# Side-chain replacements in an antibody Fv modelled against Q58102

The target is the protein with UniProt accession Q58102.

Target sequence: LMDVHVLFSGGKDSSLSAVILKKLGYNPHLITINFGVIPSYKLAEETAKILGFKHKVITLDRKIVEKAADMIIEHKYPGPAIQYVHKTVLEILADEYSILADGTRRDDRVPKLSYSEIQSLEMRKNIQYITPLMGFGYKTLRHLASEFFILEEIKSGTKLSSDYEAEIRHILKERGESPEKYFPEHKQTRVVGLKKEI

Starting Fv, numbered sequentially along each chain: VH: EVQLVESGGGLVKPGGSLRLSCAASGFTFSDYYMSWVRQTPEKRLEWVAYISTSGSTIYFPDSVQGRFTISRDNAKNSLYLQMNSLRAEDTAVYYCAREPWYDDEYFDYWGQGTTVTVSS VL: DIVMTQTPLSLSVTPGQPASISCKSSQSLLHYEGKTYLNWYLQKPGQSPQLLIYEVSNRFSGVPDRFSGSGSGTDFTLKISRVEAEDVGVYYCMQSIQLPYTFGGGTKVEIK

In silico complex, binder last:
């Protein structure tokens, strides 16, 4: 039974990735990243308990999200910054863990590693990087999620959001920027219950 | 076939209250986010309430915040809108609309509407 | 709130001719994850609104291929390649990138 470390936000996609990996015979360990700016990880902790997987929070250097904020102010668009943070997190975790996974989907644009970036990461770090949702289209993902999860929505940028956005918004506010200028108050989902056994 | 049927509309004086209902059938109601959208006499569409699948997350625009409440009973496949402190500008046809819960942020099916008229 | 502006307010079209409707948002509808949250609805006379196009250009189930959507950022267009009698009604754009969801003012399409 192989251990896999899953980047985990408590949202529907990272949760579904963990469930699929469990069904495939892996032993999922959930990891939520924090940068020491605010306690953004609490929702993910609750969801991990609901799913029944081991979970830990890893605190990384605040400089990573400070650089992300610099990029957003310079470029006036958050995509490159979110991509930078995600790639940096994967590089750091690859020093510690031999099998990494996340909730990247086929139709995602950012964050998402290209094929060549995945190949480079795997070769340089001697790891496996698994994206279980990449083989599925939207209709299949919706069906699978509806078999397993009860979902609830929150606005993006709340303190309870465990994605990179919450801490980056906070840093932007500290710098006198209006985070709403760069990050819409879009609805995001979290898993709040299970419809059936994993 | 998906069906959404609103009821409870009528004539009410300013300051009054009214409760709208929406009966759902033809789909698993508890798997969908639900909204109320109103259409004014000028034919403008305005979103006025949102409720998550479990009912634990609720949003309103500022124009109705504090005056309207939304609820659902998943066992009865029913959605409700309680409207209090009604004003003339609340006069509209009120639709219930469903929103798919997974990454779909649009209203894929609407009911036939129920008319609310607020006048003295 | 995001303001959605439609033009024209009304459109009289000879059957079989093309029609084009513009929708402009006060800020970008492109989310950094890659989706653009612009949708189109049609309200036929005496009916409730119905979904035509979601996410700029995707036709909803059952919508004829004479309907097409395009655009990016803040500027969007709905086109009907050959208007038919059943296409009469009021067309609305809607943004769903953030709450509150907001609609355009509507474009009435008539046959002349």
């Amino acid at each position: 039974l192989m251990d896999v470390h899953v980047l985990f936000s408590g949202g529907k996609d990272s949760s579904l990735s963990a469930v699929i990996l469990k069904k495939l015979g892996y032993n999922p360990h959930l990891i939520t990243i924090n940068f020491g700016v605010i306690p953004s990880y609490k929702l993910a902790e609750e969801t991990a308990k609901i799913l029944g997987f081991k979970h830990k929070v890893i605190t990384l250097d605040r400089k990573i999200v400070e650089k992300a904020a610099d990029m957003i102010i310079e470029h006036k668009y958050p995509g490159p910054a979110i991509q930078y943070v995600h790639k940096t997190v994967l590089e750091i975790l690859a020093d510690e863990y031999s099998i990494l996974a996340d909730g990247t989907r086929r139709d995602d644009r950012v964050p998402k590693l290209s094929y060549s970036e995945i190949q480079s990461l795997e070769m340089r770090k001697n790891i496996q990087y698994i994206t279980p949702l990449m083989g599925f289209g939207y209709k299949t993902l919706r069906h699978l999620a509806s078999e397993f999860f009860i979902l609830e929505e929150i606005k993006s940028g709340t303190k309870l959001s465990s994605d990179y956005e919450a801490e980056i918004r906070h840093i932007l506010k500290e710098r006198g920027e209006s985070p709403e200028k760069y990050f819409p108050e879009h609805k995001q989902t979290r898993v709040v219950g299970l419809k059936k056994e994993i | 076939e998906v069906q959404l049927v609103e009821s409870g509309g009528g004539l009410v004086k300013p300051g009054g209250s009214l409760r709208l209902s929406c009966a759902a059938s033809g789909f698993t109601f508890s798997d969908y986010y639900m909204s109320w959208v109103r259409q004014t006499p000028e034919k403008r569409l305005e979103w006025v309430a949102y409720i998550s699948t479990s009912g634990s997350t609720i949003y309103f625009p500022d124009s109705v915040q504090g005056r309207f409440t939304i609820s659902r009973d998943n066992a009865k496949n029913s959605l409700y809108l309680q409207m209090n402190s009604l004003r003339a500008e609340d006069t509209a046809v009120y639709y219930c609309a469903r929103e798919p819960w997974y990454d779909d942020e649009y209203f894929d099916y609407w009911g036939q509407g129920t008319t609310v008229t607020v006048s003295s | 709130d995001i303001v959605m502006t439609q033009t024209p307010l009304s459109l009289s079209v000879t059957p079989g001719q093309p029609a084009s409707i513009s929708c402009k948002s006060s800020q970008s509808l492109l989310h950094y994850e890659g989706k653009t949250y612009l949708n189109w609805y049609l309200q036929k006379p005496g009916q409730s609104p119905q979904l035509l196009i979601y996410e700029v250009s995707n036709r909803f189930s059952g919508v004829p291929d004479r309907f097409s959507g395009s655009g990016s950022g803040t500027d969007f267009t709905l086109k009907i390649s050959r208007v038919e009698a059943e296409d009469v009604g009021v067309y609305y754009c809607m943004q769903s990138i953030q709450l509150p969801y907001t609609f355009g003012g509507g474009t009435k399409v008539e046959i002349k």

All structures and binding changes are computed rather than measured, and reflect how a predictive model rates each variant's interface.

## 1. Heavy-chain D104→S and light-chain E33→Q

Heavy-chain D104→S with light-chain E33→Q leaves predicted affinity about unchanged. In CDR-H3, D104 forms a salt bridge with target R142 and both packs against and hydrogen-bonds to target Y138, whereas serine only grazes target Y138 and E153. Position 33 in CDR-L1 bonds to target R109 backbone to backbone, which glutamine does too. New contacts elsewhere, including heavy-chain Y59 against target K187, may offset the losses. The starting design remains the incumbent.

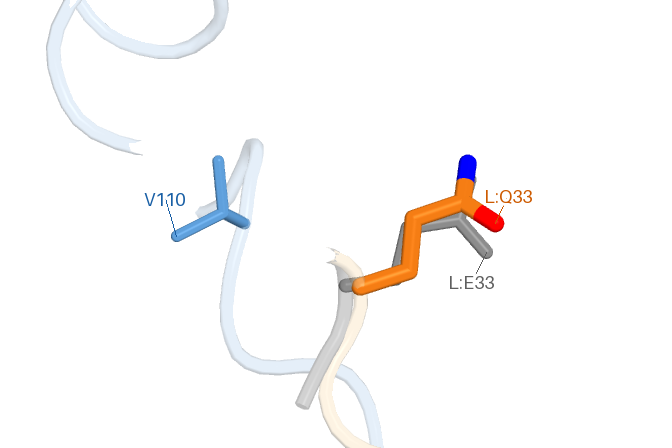
Light-chain E33→Q near target V110, with the old side chain in gray, the new one in orange and the target in blue. The close-ups each come from a single predicted structure, whose polar contacts are dashed; only those that persist from model to model count as bonds in the text.

## 2. Heavy-chain D104→S, light-chain E33→Q and K35→R

Combining heavy-chain D104→S with light-chain E33→Q and K35→R probably decreases predicted affinity. In the incumbent, K35 of CDR-L1 has no lasting contact with the target. Its replacement is the only difference from step 1, but the variant cannot be placed reliably, so contacts offer no explanation. Nothing is carried forward.

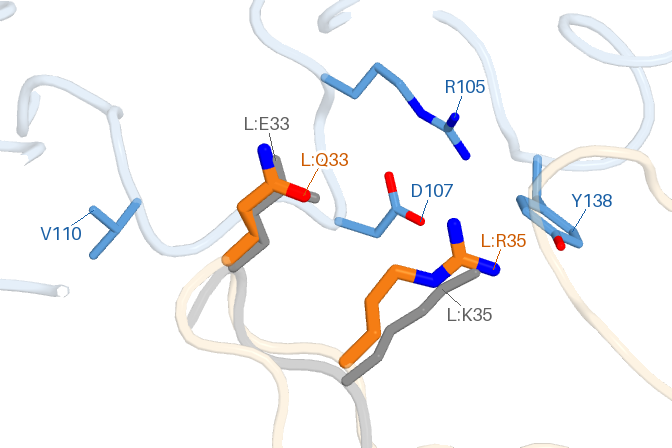
Light-chain E33→Q and K35→R with target R105, D107, V110 and Y138.

## 3. Heavy-chain W101→I, light-chain H31→F and Y32→E

The variant with heavy-chain W101→I and light-chain H31→F and Y32→E underperforms in silico. In the incumbent, W101 of CDR-H3 lies against target A145, S146 and L151. In CDR-L1, H31 rests on target H186, while Y32 contacts target Y77, P78, I82 and F183 and hydrogen-bonds to target E165.

The new binding geometry is uncertain. A carboxylate plausibly suits this largely hydrophobic patch and its acidic neighbour poorly, and isoleucine offers less surface than tryptophan, but no replacement is tested alone. The incumbent stays.

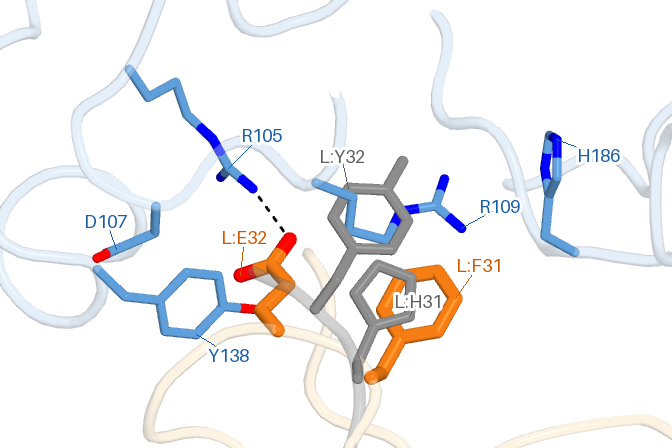
Light-chain Y32→E and H31→F, with the old binder overlaid on the new pose, near target R105, D107, R109, Y138 and H186.

## 4. Heavy-chain D104→E and light-chain E33→Q

With heavy-chain D104→E and light-chain E33→Q, computed binding holds roughly steady. Glutamate is one methylene longer than aspartate and retains the contacts with target Y138 and R142, while Q33 keeps the backbone bond to target R109. This conserved chemistry fits the neutral result, and the incumbent is retained.

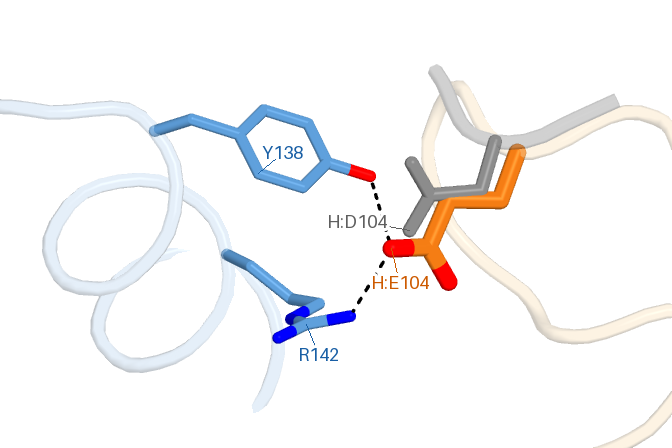
Heavy-chain D104→E beside target Y138 and R142.

## 5. Heavy-chain D104→E, light-chain E33→Q and K35→R

The predicted effect of heavy-chain D104→E with light-chain E33→Q and K35→R is essentially neutral. E104 and Q33 behave as in step 4, and R35 approaches the similarly charged target R105 at no evident cost. Comparison with step 2 suggests that tolerance of this arginine may depend on the residue at heavy-chain 104. The starting design is still the incumbent.

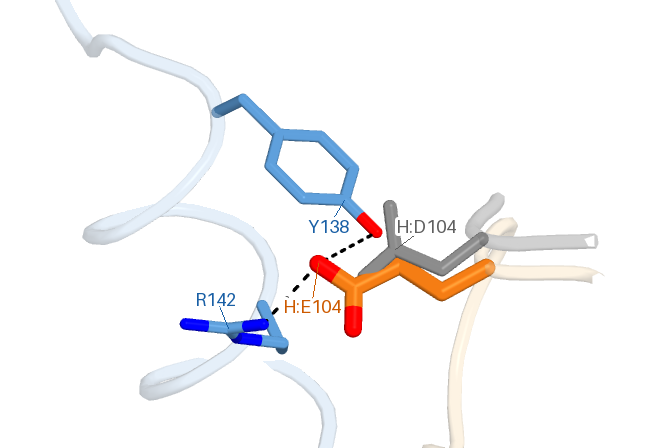
Heavy-chain D104→E in this variant, with target Y138 and R142.

## 6. Heavy-chain D104→E, light-chain E33→R and K35→R

Heavy-chain D104→E with light-chain E33→R and K35→R gives a predicted gain. Only light-chain position 33 differs from step 5, which isolates its arginine in this background. R33 forms a salt bridge with target D108, and its backbone now bonds to target V110 as well as R109. A positive side chain probably complements this acidic part of the target loop better than glutamate or glutamine. All three replacements enter the incumbent.

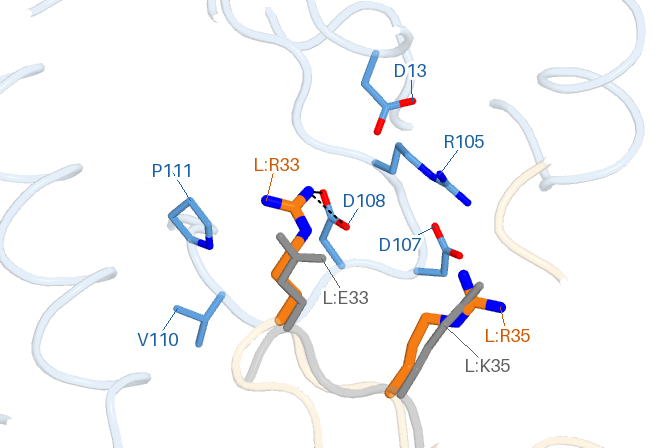
Light-chain E33→R and K35→R with target D13, R105, D107, D108, V110 and P111.

## 7. Heavy-chain S56→Y, T57→H and E104→Y

On introducing heavy-chain S56→Y, T57→H and E104→Y, computed binding goes down sharply. The small CDR-H2 residues S56 and T57 hydrogen-bond to target E152 and the backbone of target E153, respectively, and E104 pairs with target R142. The variant has no dependable modelled position. Bulky rings may crowd the target strand while the lost charge weakens the CDR-H3 contact, though these effects cannot be separated. The replacements are discarded.

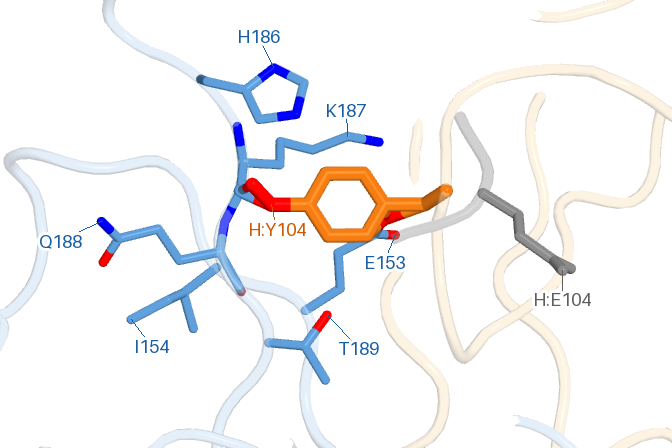
Heavy-chain E104→Y, with the old binder overlaid on the new pose, near target E153, I154, H186, K187, Q188 and T189.

## 8. Light-chain R33→Q and L99→W

Light-chain R33→Q and L99→W together decrease predicted affinity. Q33 loses the salt bridge to target D108 and the backbone bonds to target R109 and V110. In CDR-L3, tryptophan meets the same target residues as leucine, K155 and K187, so its bulk brings no new partner. The loosened CDR-L1 contact is a plausible cause, although a cost from tryptophan is not excluded. The step 6 design remains the incumbent.

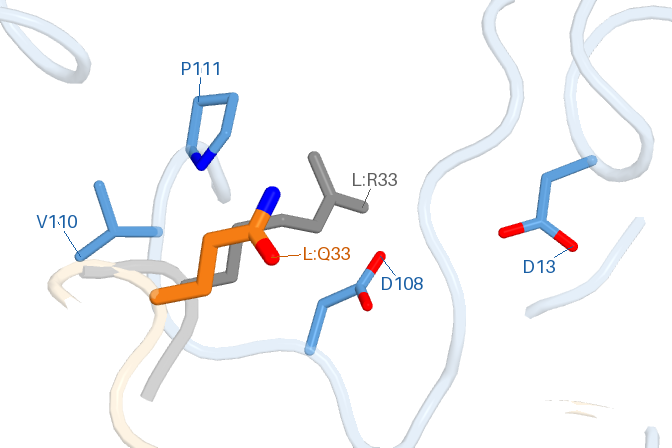
Light-chain R33→Q with target D13, D108, V110 and P111.

## 9. Light-chain E55→K

Light-chain E55→K alone performs on a par with the incumbent in silico. Neither side chain at this CDR-L2 position engages the target consistently, which probably explains why a charge reversal matters so little. The replacement is not adopted at this step.

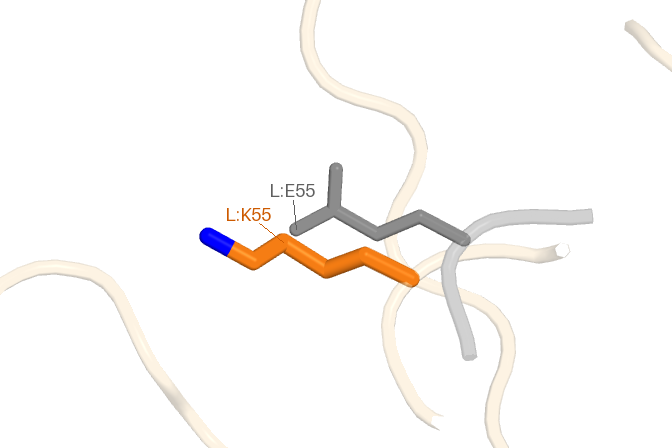
Light-chain E55→K, with no target residue near enough to draw.

## 10. Light-chain L30→F, R33→Q and E55→K

Light-chain L30→F, R33→Q and E55→K produce no clear change in computed binding. In CDR-L1, F30 keeps leucine's contact with target Y77 and also reaches target R109, while K55 stays unengaged. Q33 gives up the salt bridge to target D108, but light-chain R35 takes it over, and the backbone bond to target R109 survives. These compensations may explain why losing R33 is tolerated here, unlike in step 8. The incumbent is unchanged.

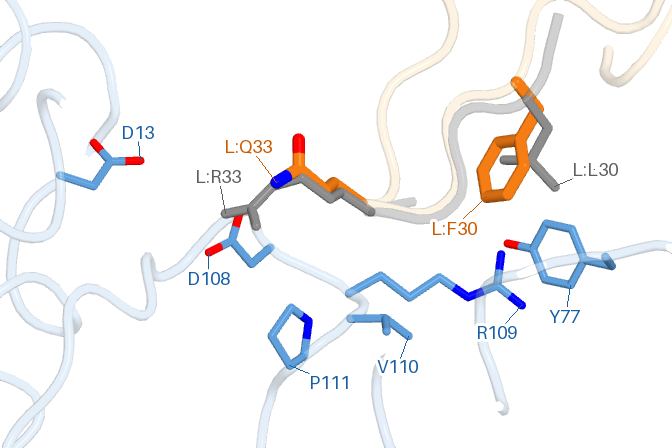
Light-chain R33→Q and L30→F with target D13, Y77, D108, R109, V110 and P111.

## 11. Heavy-chain Y50→W and S54→R, light-chain R33→Q and E55→K

A variant carrying heavy-chain Y50→W and S54→R with light-chain R33→Q and E55→K outperforms the incumbent in silico. In CDR-H2, W50 trades tyrosine's hydrogen bond to target E153 for packing against target E153 and K187. R54 extends to target I150, whereas serine only skims target E152. Q33 loses its predecessor's salt bridge but keeps the backbone bonds, and K55 still has no stable partner.

Because the light-chain replacements bring no predicted gain in steps 8 to 10, the added CDR-H2 packing is the likelier source, though neither heavy-chain replacement is isolated. All four are carried forward.

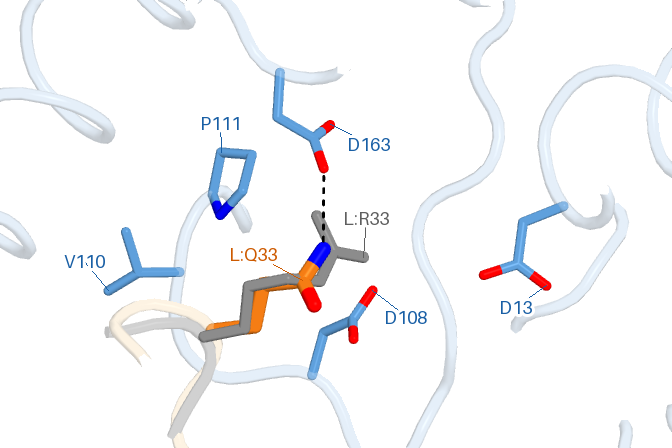
Light-chain R33→Q with target D13, D108, V110, P111 and D163.

## 12. Heavy-chain R54→K

Heavy-chain R54→K results in a slight predicted loss. Both side chains are positive and lie against target I150, so the contacts do not account for the difference. Arginine's broad, flat guanidinium group may fit this surface a little better. The incumbent keeps R54.

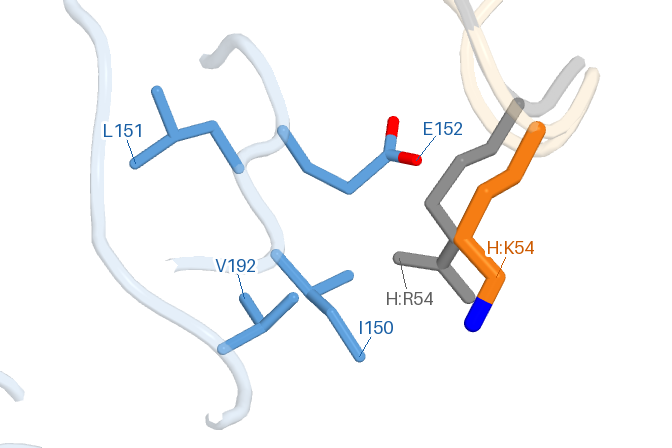
Heavy-chain R54→K with target I150, L151, E152 and V192.

## 13. Heavy-chain S52→N, Y102→F and D103→E

With heavy-chain S52→N, Y102→F and D103→E, predicted affinity increases greatly. In CDR-H2, N52 packs against and hydrogen-bonds to target E153, which serine scarcely reaches. Nearby, target E152 gains a salt bridge with heavy-chain R54 and hydrogen bonds with heavy-chain S56 and T57.

In CDR-H3, F102 lacks the hydroxyl that bonds to target D13, but its ring sits among target K12, R105, Y138, L141 and R142. E103 preserves the salt bridges to target K12 and R105 and adds packing against that lysine, despite lying near the acidic target D13 and D107. A closer fit of either loop could underlie the result. All three replacements join the incumbent.

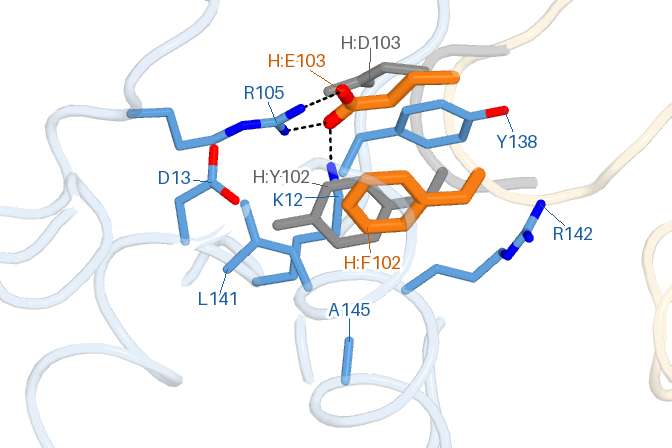
Heavy-chain Y102→F and D103→E with target K12, D13, R105, Y138, L141, R142 and A145.

## 14. Heavy-chain S35→N and light-chain Q27→K

Heavy-chain S35→N and light-chain Q27→K leave computed binding much as it is. Position 35 of CDR-H1 makes no persistent target contact with either residue. In CDR-L1, lysine hydrogen-bonds to the backbone of target E180 just as glutamine does, so the added charge appears to contribute little. Neither replacement is kept.

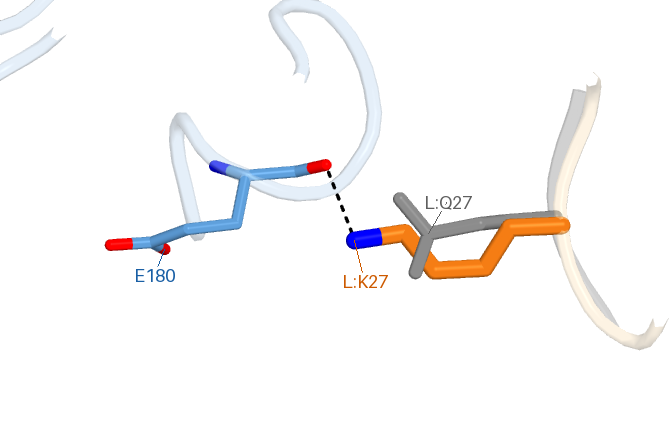
Light-chain Q27→K beside target E180.

## Final design and predicted preferences

The step 13 design is the best overall, with a confidently modelled interface and a large predicted gain over the start. It carries heavy-chain Y50→W, S52→N, S54→R, Y102→F, D103→E and D104→E, and light-chain E33→Q, K35→R and E55→K.

Final Fv: VH: EVQLVESGGGLVKPGGSLRLSCAASGFTFSDYYMSWVRQTPEKRLEWVAWINTRGSTIYFPDSVQGRFTISRDNAKNSLYLQMNSLRAEDTAVYYCAREPWFEEEYFDYWGQGTTVTVSS VL: DIVMTQTPLSLSVTPGQPASISCKSSQSLLHYQGRTYLNWYLQKPGQSPQLLIYKVSNRFSGVPDRFSGSGSGTDFTLKISRVEAEDVGVYYCMQSIQLPYTFGGGTKVEIK

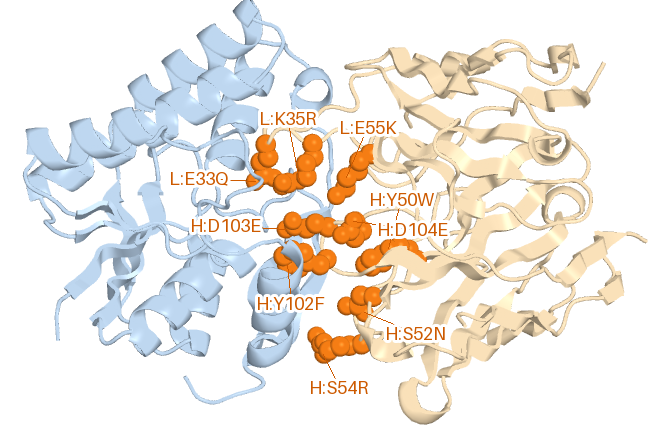
The final complex, with the target in pale blue, the binder in pale orange and side chains that differ from the start as orange spheres.

Along the target strand from I150 to K155, the predictions favor a heavy chain with a large aromatic at 50, arginine at 54, and compact hydrogen-bonding residues at 52, 56 and 57. In CDR-H3 they favor aromatics at 101 and 102 against the target helix around R142, an acid at 103 for target K12 and R105, and an acid at 104 beside target Y138.

In the light chain, the favored designs keep H31 and Y37 on target H186, Y32 in the patch around target I82 and F183, and leucine at 99. An arginine able to reach target D108 appears useful from either 33 or 35, while the tested changes at 27 and 55 matter little.

The predictions weigh against introducing rings at heavy-chain 56, 57 and 104 together, against combining heavy-chain I101 with light-chain F31 and E32, and against pairing light-chain W99 with Q33. Most of these preferences come from grouped replacements, so they apply more securely to the combinations than to any single residue.